Mutations in a nanobody directed at a Bacteroidota DUF4265 domain-containing protein

Target, the DUF4265 domain-containing protein: MEKQEVKIWVYDKREKSTTTFYVEQLSENKFRMTDNDLFNCRLTKGTEFETRINNDGHHEIIKIIKESDFITRRFFLSPQYKESDYRVLGDELMNRGGFWQVDFGGIATVNIPKNFEFDVDQVMKELDLNLTEIID

Starting binder, a nanobody (VHH): EVQLVESGGGLVQPGGSLTLSCAASGFTFSSSIMAWYRQAPGKKRELVAGVFKNGNIIYMDSVKGRFTISRDNAKNSVYLQMNSLRAEDTAVYYCAALVRTIDSPQRSYWGQGTLVTVSS

This is the structural model for those sequences.
């Protein structure tokens, strides 16, 4: 079966709540994250997980089957910087096979491919960006 | 229905202190990301401080060491202690929540704001 992006309902036992995820389907009950989840820091772009269907017909994650192939870091986009300052970083990252995601008006998630050299710290220094890293 | 209700704004002299409070209802508070934003006249709304579910905290640079964000999950409340206030802190301060819903992996909600004026 070819890979495809799907919408699934995922129940979280700890939060006792259900939400939607948009993920790449790998097989009947195995999926890959296509973006980064702000609420579960283990669910980053490229992370693969296995589910089972519960009695309500929703997916429950039963294990992480493959960790992400990206190095994932998070930053606060301080309002002192112009959009043009950090868009260059995001565009460069995307052009090299990485990923860049901004949520909540200031939380940036950066996915750096492990298979090639991209020194995000050096790029930020060259752009005169001093962004605060959010440590998980 | 989600509600975020701010309180504690007012007029204060430079160097003074205020505590902002935000009472939340209509969502699972302990699972949310909570934040304070501010908007001064003629300026963009900016993130002042945020607190994640896991306790991680972020601050904008200009408020580090002066402002403290905290959350009380038992009271469904988030607070912003503002010390050493400056004229440039004058703004409407907004409480905001980022939550999951059944229809969306994330959705933001906003309060109506509380005015803080720092003036001699």
């Amino acid at each position: 079966m070819e890979k495809q992006e799907v919408k699934i309902w995922v129940y979280d036992k700890r939060e006792k709540s259900t939400t939607t995820f948009y993920v790449e389907q790998l097989s009947e009950n195995k999926f890959r994250m296509t973006d980064n989840d702000l609420f579960n820091c283990r669910l980053t772009k490229g992370t693969e997980f296995e589910t089972r269907i519960n009695n309500d017909g929703h997916h429950e994650i039963i294990k992480i089957i493959k960790e992400s192939d990206f190095i994932t870091r998070r930053f606060f986009l301080s309002p002192q910087y112009k959009e043009s300052d950090y868009r260059v970083l995001g565009d460069e990252l995307m052009n090299r096979g990485g990923f860049w995601q901004v949520d909540f008006g200031g939380i940036a998630t950066v996915n750096i491919p492990k298979n090639f050299e991209f020194d995000v710290d050096q790029v930020m220094k060259e752009l005169d960006l001093n962004l605060t890293e959010i440590i998980d | 229905e989600v509600q975020l209700v701010e309180s504690g704004g007012g007029l204060v002299q430079p160097g003074g202190s205020l505590t902002l409070s935000c009472a939340a209802s209509g969502f699972t508070f302990s699972s949310s990301i909570m934040a304070w934003y501010r908007q001064a006249p003629g300026k963009k709304r900016e993130l002042v401080a945020g607190v994640f579910k896991n306790g991680n905290i972020i601050y904008m640079d200009s408020v580090k060491g002066r402002f403290t964000i905290s959350r009380d999950n038992a009271k469904n409340s988030v607070y912003l202690q503002m010390n050493s206030l400056r004229a440039e802190d004058t703004a409407v301060y907004y409480c905001a929540a980022l939550v999951r819903t059944i229809d969306s992996p994330q959705r933001s909600y906003w309060g109506q704001g509380t005015l803080v004026t720092v003036s001699s």

The site has three main parts. A target strand carrying Thr19 and Thr20 hydrogen bonds to the backbone of the binder's CDR3. Nearby, target Leu38, Phe39 and Phe104 form a hydrophobic patch, with acidic Glu15 and Asp37 pairing with binder Lys53 and Arg100. Target Phe76, Ile107 and the segment around Ile134 meet CDR2 and the framework.

Residues are numbered sequentially along each chain, not by an antibody convention. None of these binders has been made or assayed; all structures and binding effects are computed. Each mutant is built on the baseline, the best design so far.

Mutant 1. With binder Ile58 to His, Leu98 to Tyr and Arg107 to Ala introduced, predicted affinity falls. His58 lies against target Phe76 and Ile134, as isoleucine does, and neither residue at 107 makes a lasting contact. Tyr98 keeps target Phe104 but loses Leu38 and Phe39, which may contribute. The starting design remains the baseline.

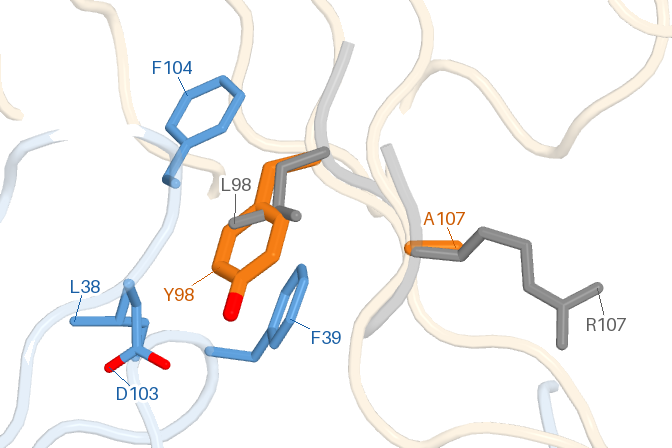
Binder Leu98 to Tyr and Arg107 to Ala, with old side chains in gray, new ones in orange, and target Leu38, Phe39, Asp103 and Phe104 in blue. In every panel, a dashed line is a polar contact in that particular model; the text follows the consensus of the predictions, so the two can differ.

Mutant 2. Once binder Asp103 is changed to Arg, the binder is expected to grip the target far more loosely than the baseline does. Asp103 hydrogen bonds through its backbone to target Thr20, whereas the mutant cannot be placed reliably. A long, positive side chain may be unsuited to this stretch of the target.

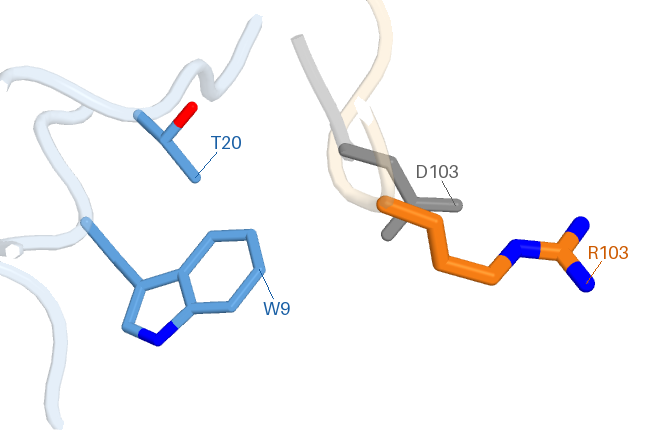
Binder Asp103 to Arg, with target Trp9 and Thr20.

Mutant 3. With Arg100 to Leu, Thr101 to Glu and Ser104 to Gly, the binder is predicted to hold the target much less firmly. In the baseline, Arg100 pairs with target Asp37 and rests on Thr19, Phe21 and Phe39, while the backbones of binder residues 101 and 104 bond to Thr19. The mutant has no dependable binding mode. Leucine cannot form the salt bridge, but its effect is not isolated.

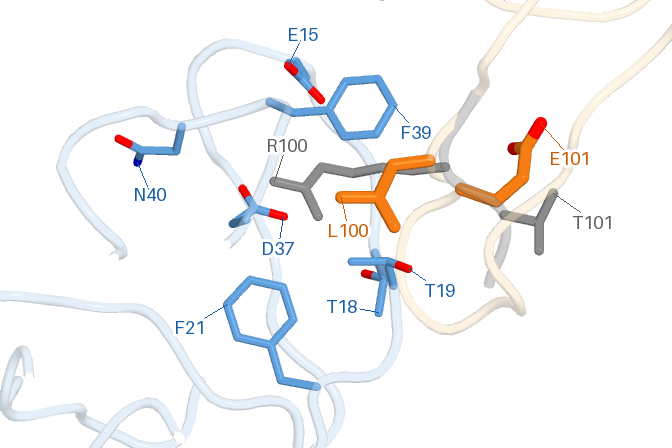
Binder Arg100 to Leu and Thr101 to Glu, laid onto the earlier design's pose, with target Thr19, Phe21, Asp37 and Phe39.

Mutant 4. Following binder Ser31 to Gly, the target is predicted to be bound about as well as by the baseline. Both residues only graze target Glu15 and Phe39, so the hydroxyl seems to add little. The mutation is not kept.

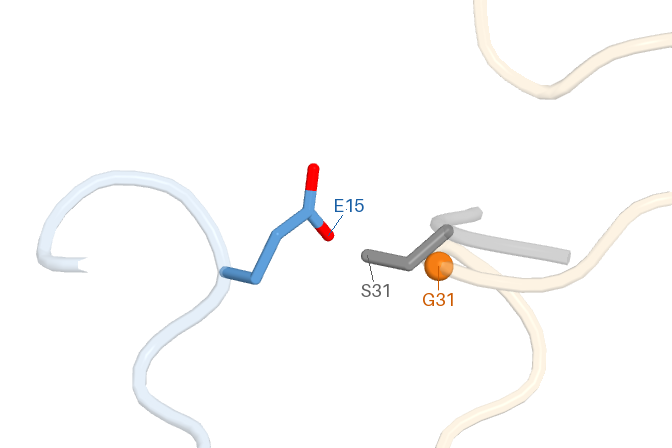
Binder Ser31 to Gly, with target Glu15.

Mutant 5. With binder Leu98 to Tyr, Ser104 to Pro and Arg107 to Ala introduced, computed affinity rises. Tyr98 retains leucine's contacts with target Leu38, Phe39 and Phe104 and adds a hydrogen bond to target Asp103, which binder Gln106 releases. Pro104 gives up the backbone bond to target Thr19, but binder Ile102 gains one; Ala107 has no stable contact. Binder Asn56 and Asp61 also gain bonds to target Asp136 and Thr132. Proline may stiffen CDR3 favorably, although mutant 1 differs at both 58 and 104, so the credit is uncertain. This mutant becomes the baseline.

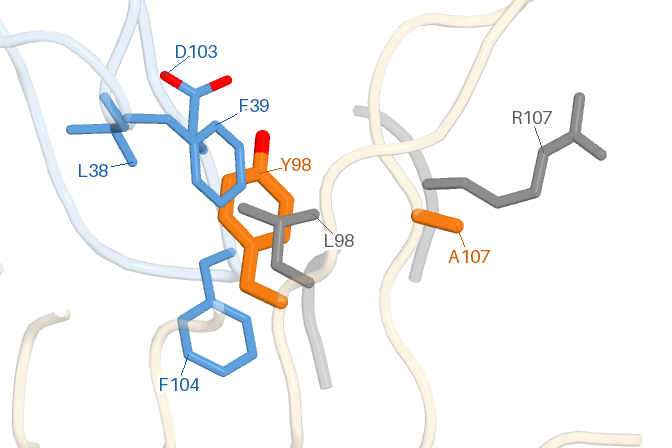
Binder Leu98 to Tyr and Arg107 to Ala, with target Leu38, Phe39, Asp103 and Phe104.

Mutant 6. Once binder Ile58 is changed to His, the modelled grip is looser than the baseline's. Either side chain touches target Phe76 and Ile134, so the contacts do not explain the drop. Histidine may bring polarity to a hydrophobic surface without a compensating hydrogen bond.

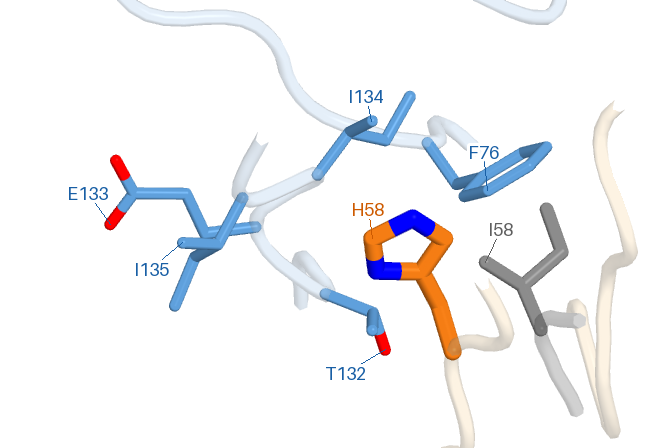
Binder Ile58 to His, with target Phe76 and Thr132 through Ile135.

Mutant 7. With Phe52 to Val, Ile58 to His and Gln106 to Gly, the binder is predicted to hold the target more firmly. The binder shifts on the site: residue 52 trades target Ile107 for Ile134, and residue 106 eases off target Phe39. His58 now also reaches target Thr132, Glu133 and Ile135, and hydrogen bonds to the Glu133 backbone. Since His58 alone is unfavorable, the smaller residues at 52, 106 or both may let it reach a polar partner. All three mutations are carried forward.

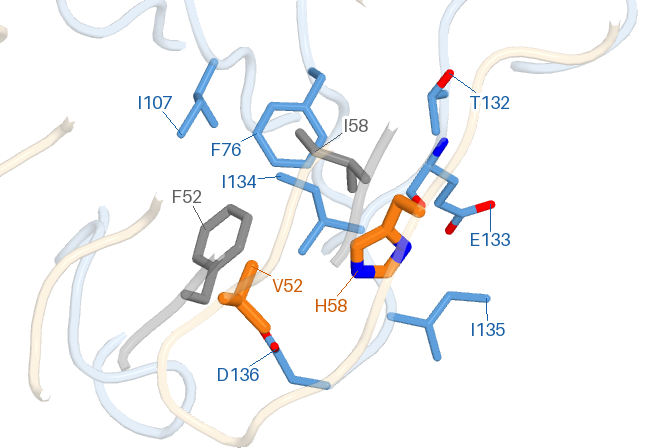
Binder Ile58 to His and Phe52 to Val, with target Phe76, Ile107 and Thr132 through Asp136.

Mutant 8. Following binder His58 to Glu, Tyr98 to Leu and Ser108 to Ala, the target is expected to be bound far worse than by the baseline. Glu58 keeps most of histidine's neighbors and bonds to the target Ile135 backbone, but its charge may be unwelcome beside target Phe76 and Glu133. Leu98 exchanges target Phe104 and Gly106 for Leu38, while Ala108 stays on Phe104. New framework hydrogen bonds apparently do not compensate.

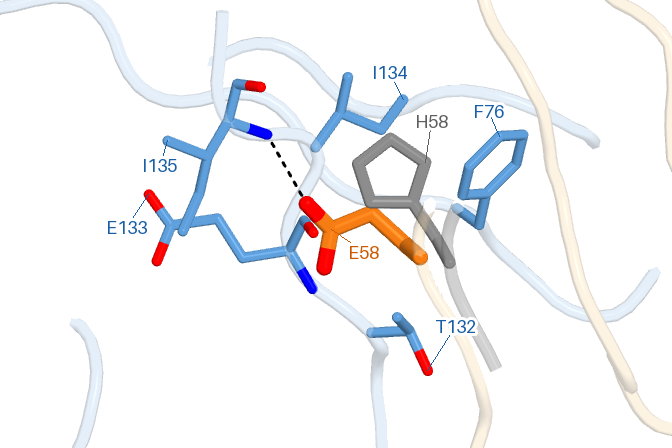
Binder His58 to Glu, with target Phe76 and Thr132 through Ile135.

Mutant 9. With binder Asn54 to Ile, Tyr59 to Phe and Arg100 to Tyr introduced, predicted affinity falls sharply. No reliable complex emerges. Asn54 and Tyr59 only brush the target in the baseline, so loss of the salt bridge from Arg100 to target Asp37 is a plausible, unisolated cause.

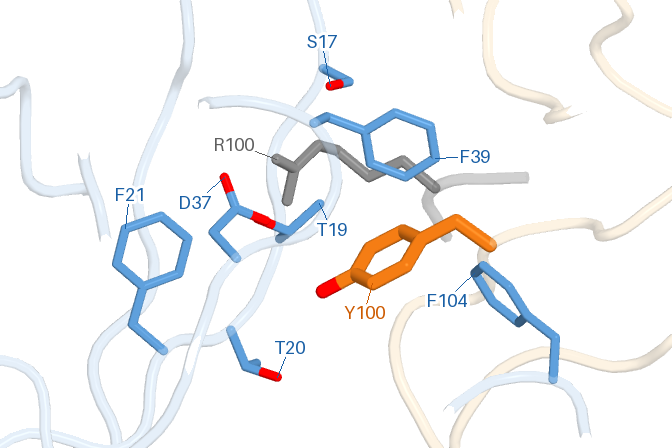
Binder Arg100 to Tyr, with target Thr19, Phe21, Asp37 and Phe39.

Mutant 10. Once binder Ile57 is changed to Ala, the binder is expected to grip more tightly than the baseline does. Neither side chain engages the target steadily. Neighboring His58 moves its hydrogen bond from the backbone of target Glu133 to that of Ile135, suggesting an indirect adjustment of CDR2. Ala57 joins the baseline.

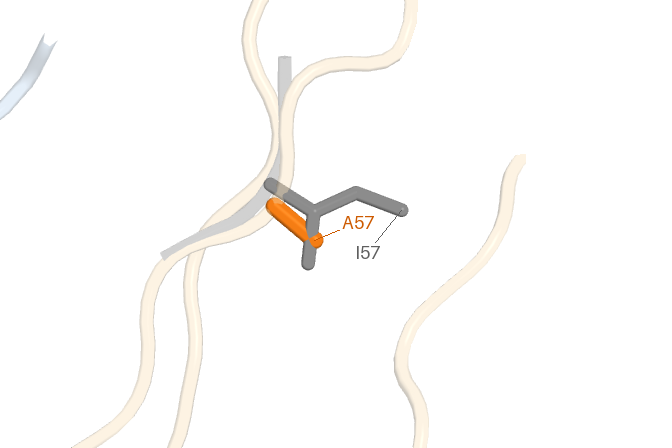
Binder Ile57 to Ala, with no target residue near enough to draw.

Mutant 11. With Val99 to Tyr, Arg100 to Leu and Thr101 to Asn, the computed hold on the target is much less firm. In the baseline, Val99 skims target Phe39, Arg100 bridges to target Glu15 and Asp37, and the Thr101 backbone bonds to target Thr19. The mutant's placement is uncertain, as in the earlier combinations that remove this arginine.

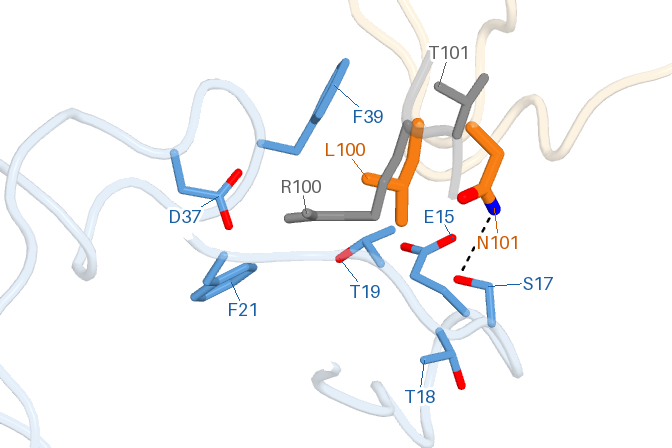
Binder Arg100 to Leu and Thr101 to Asn, with target Glu15, Thr19, Asp37 and Phe39.

Mutant 12. Following binder Lys53 to Ser, His58 to Phe and Tyr98 to Leu, predicted binding is far worse than the baseline's. Ser53 loses the salt bridge to target Glu15 and the bond to the Phe39 backbone. Phe58 stays against target Phe76 and Ile134, but its ring cannot hydrogen bond to Ile135. Leu98 keeps target Phe104 while trading Gly106 and Ile107 for Phe39. Any of these changes could contribute.

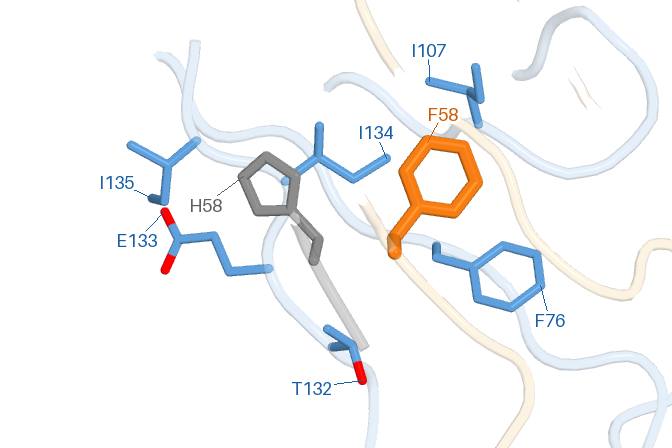
Binder His58 to Phe, with target Phe76, Ile107 and Thr132 through Ile135.

Mutant 13. With binder His58 to Phe, Ile102 to Glu and Asp103 to Glu introduced, modelled affinity falls. Phe58 again lacks the bond to target Ile135. Glu102 preserves backbone pairing with target Thr20 but loses isoleucine's hydrophobic contact with Trp9. Glu103 still bonds to target Tyr22 but lacks aspartate's salt bridge to Lys7. The individual costs cannot be separated.

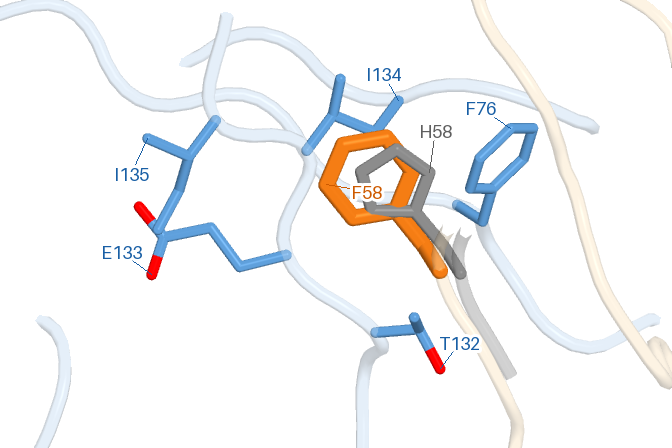
Binder His58 to Phe, with target Phe76 and Thr132 through Ile135.

Mutant 14. Once binder Arg100 is changed to His, the predicted grip is looser than the baseline's. His100 still rests on target Thr19 and Phe39, but the salt bridges to Glu15 and Asp37 disappear. This single mutation suggests that arginine's charge and reach matter beyond its packing.

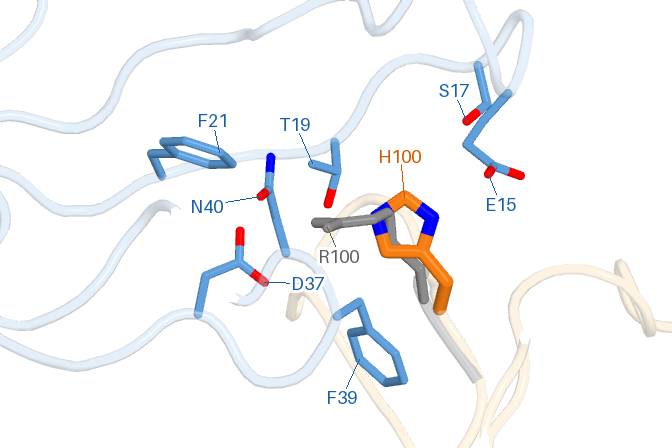
Binder Arg100 to His, with target Glu15, Thr19, Asp37 and Phe39.

Mutant 15. With Ala107 to Gly, the binder is expected to hold the target much less firmly. Both residues merely graze target Phe104, yet binder Thr101 and Ile102 lose their backbone bonds to target Thr19, and Ile102 its backbone pairing with Thr20. Glycine's flexibility may unsettle the CDR3 shape that fits this strand.

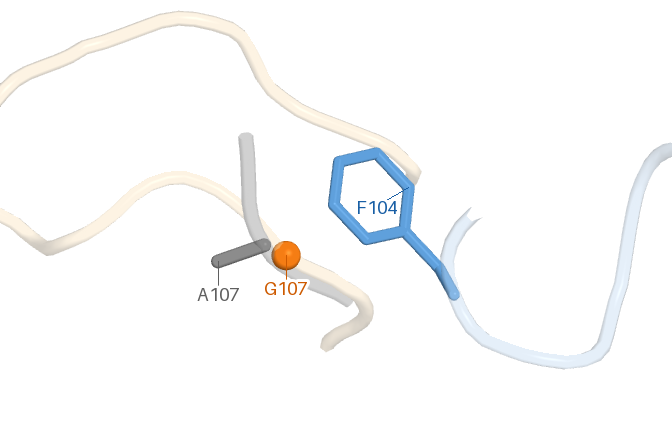
Binder Ala107 to Gly, with target Phe104.

The best design overall is mutant 10, predicted to bind far better than the start, with a confidently modelled interface. It carries Phe52 to Val, Ile57 to Ala, Ile58 to His, Leu98 to Tyr, Ser104 to Pro, Gln106 to Gly and Arg107 to Ala.

Final sequence: EVQLVESGGGLVQPGGSLTLSCAASGFTFSSSIMAWYRQAPGKKRELVAGVVKNGNAHYMDSVKGRFTISRDNAKNSVYLQMNSLRAEDTAVYYCAAYVRTIDPPGASYWGQGTLVTVSS

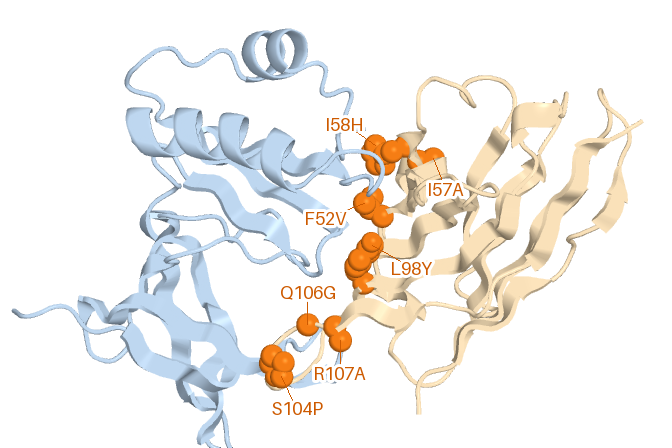
The final complex, with the target in pale blue, the binder in pale orange and side chains that differ from the start as orange spheres.

The predictions favor a binder whose CDR3 backbone at 101 and 102 bonds to target Thr19 and Thr20, with a long, positive Arg100 reaching target Glu15 and Asp37. The favored design also places binder Lys53 at target Glu15, hydrophobic Ile102 on target Trp9, acidic Asp103 by target Lys7 and aromatic Tyr98 on target Phe104, although these contributions are mostly not isolated. Binder Ile33 and Leu47 cover target Phe76. His58 is favored where it can both pack there and bond to the target backbone, as it does alongside Val52 and Gly106, and a small Ala57 helps further.

The predictions disfavor replacing binder Arg100, arginine at 103, glycine at 107, and combinations that remove Lys53 or put glutamate or phenylalanine at 58.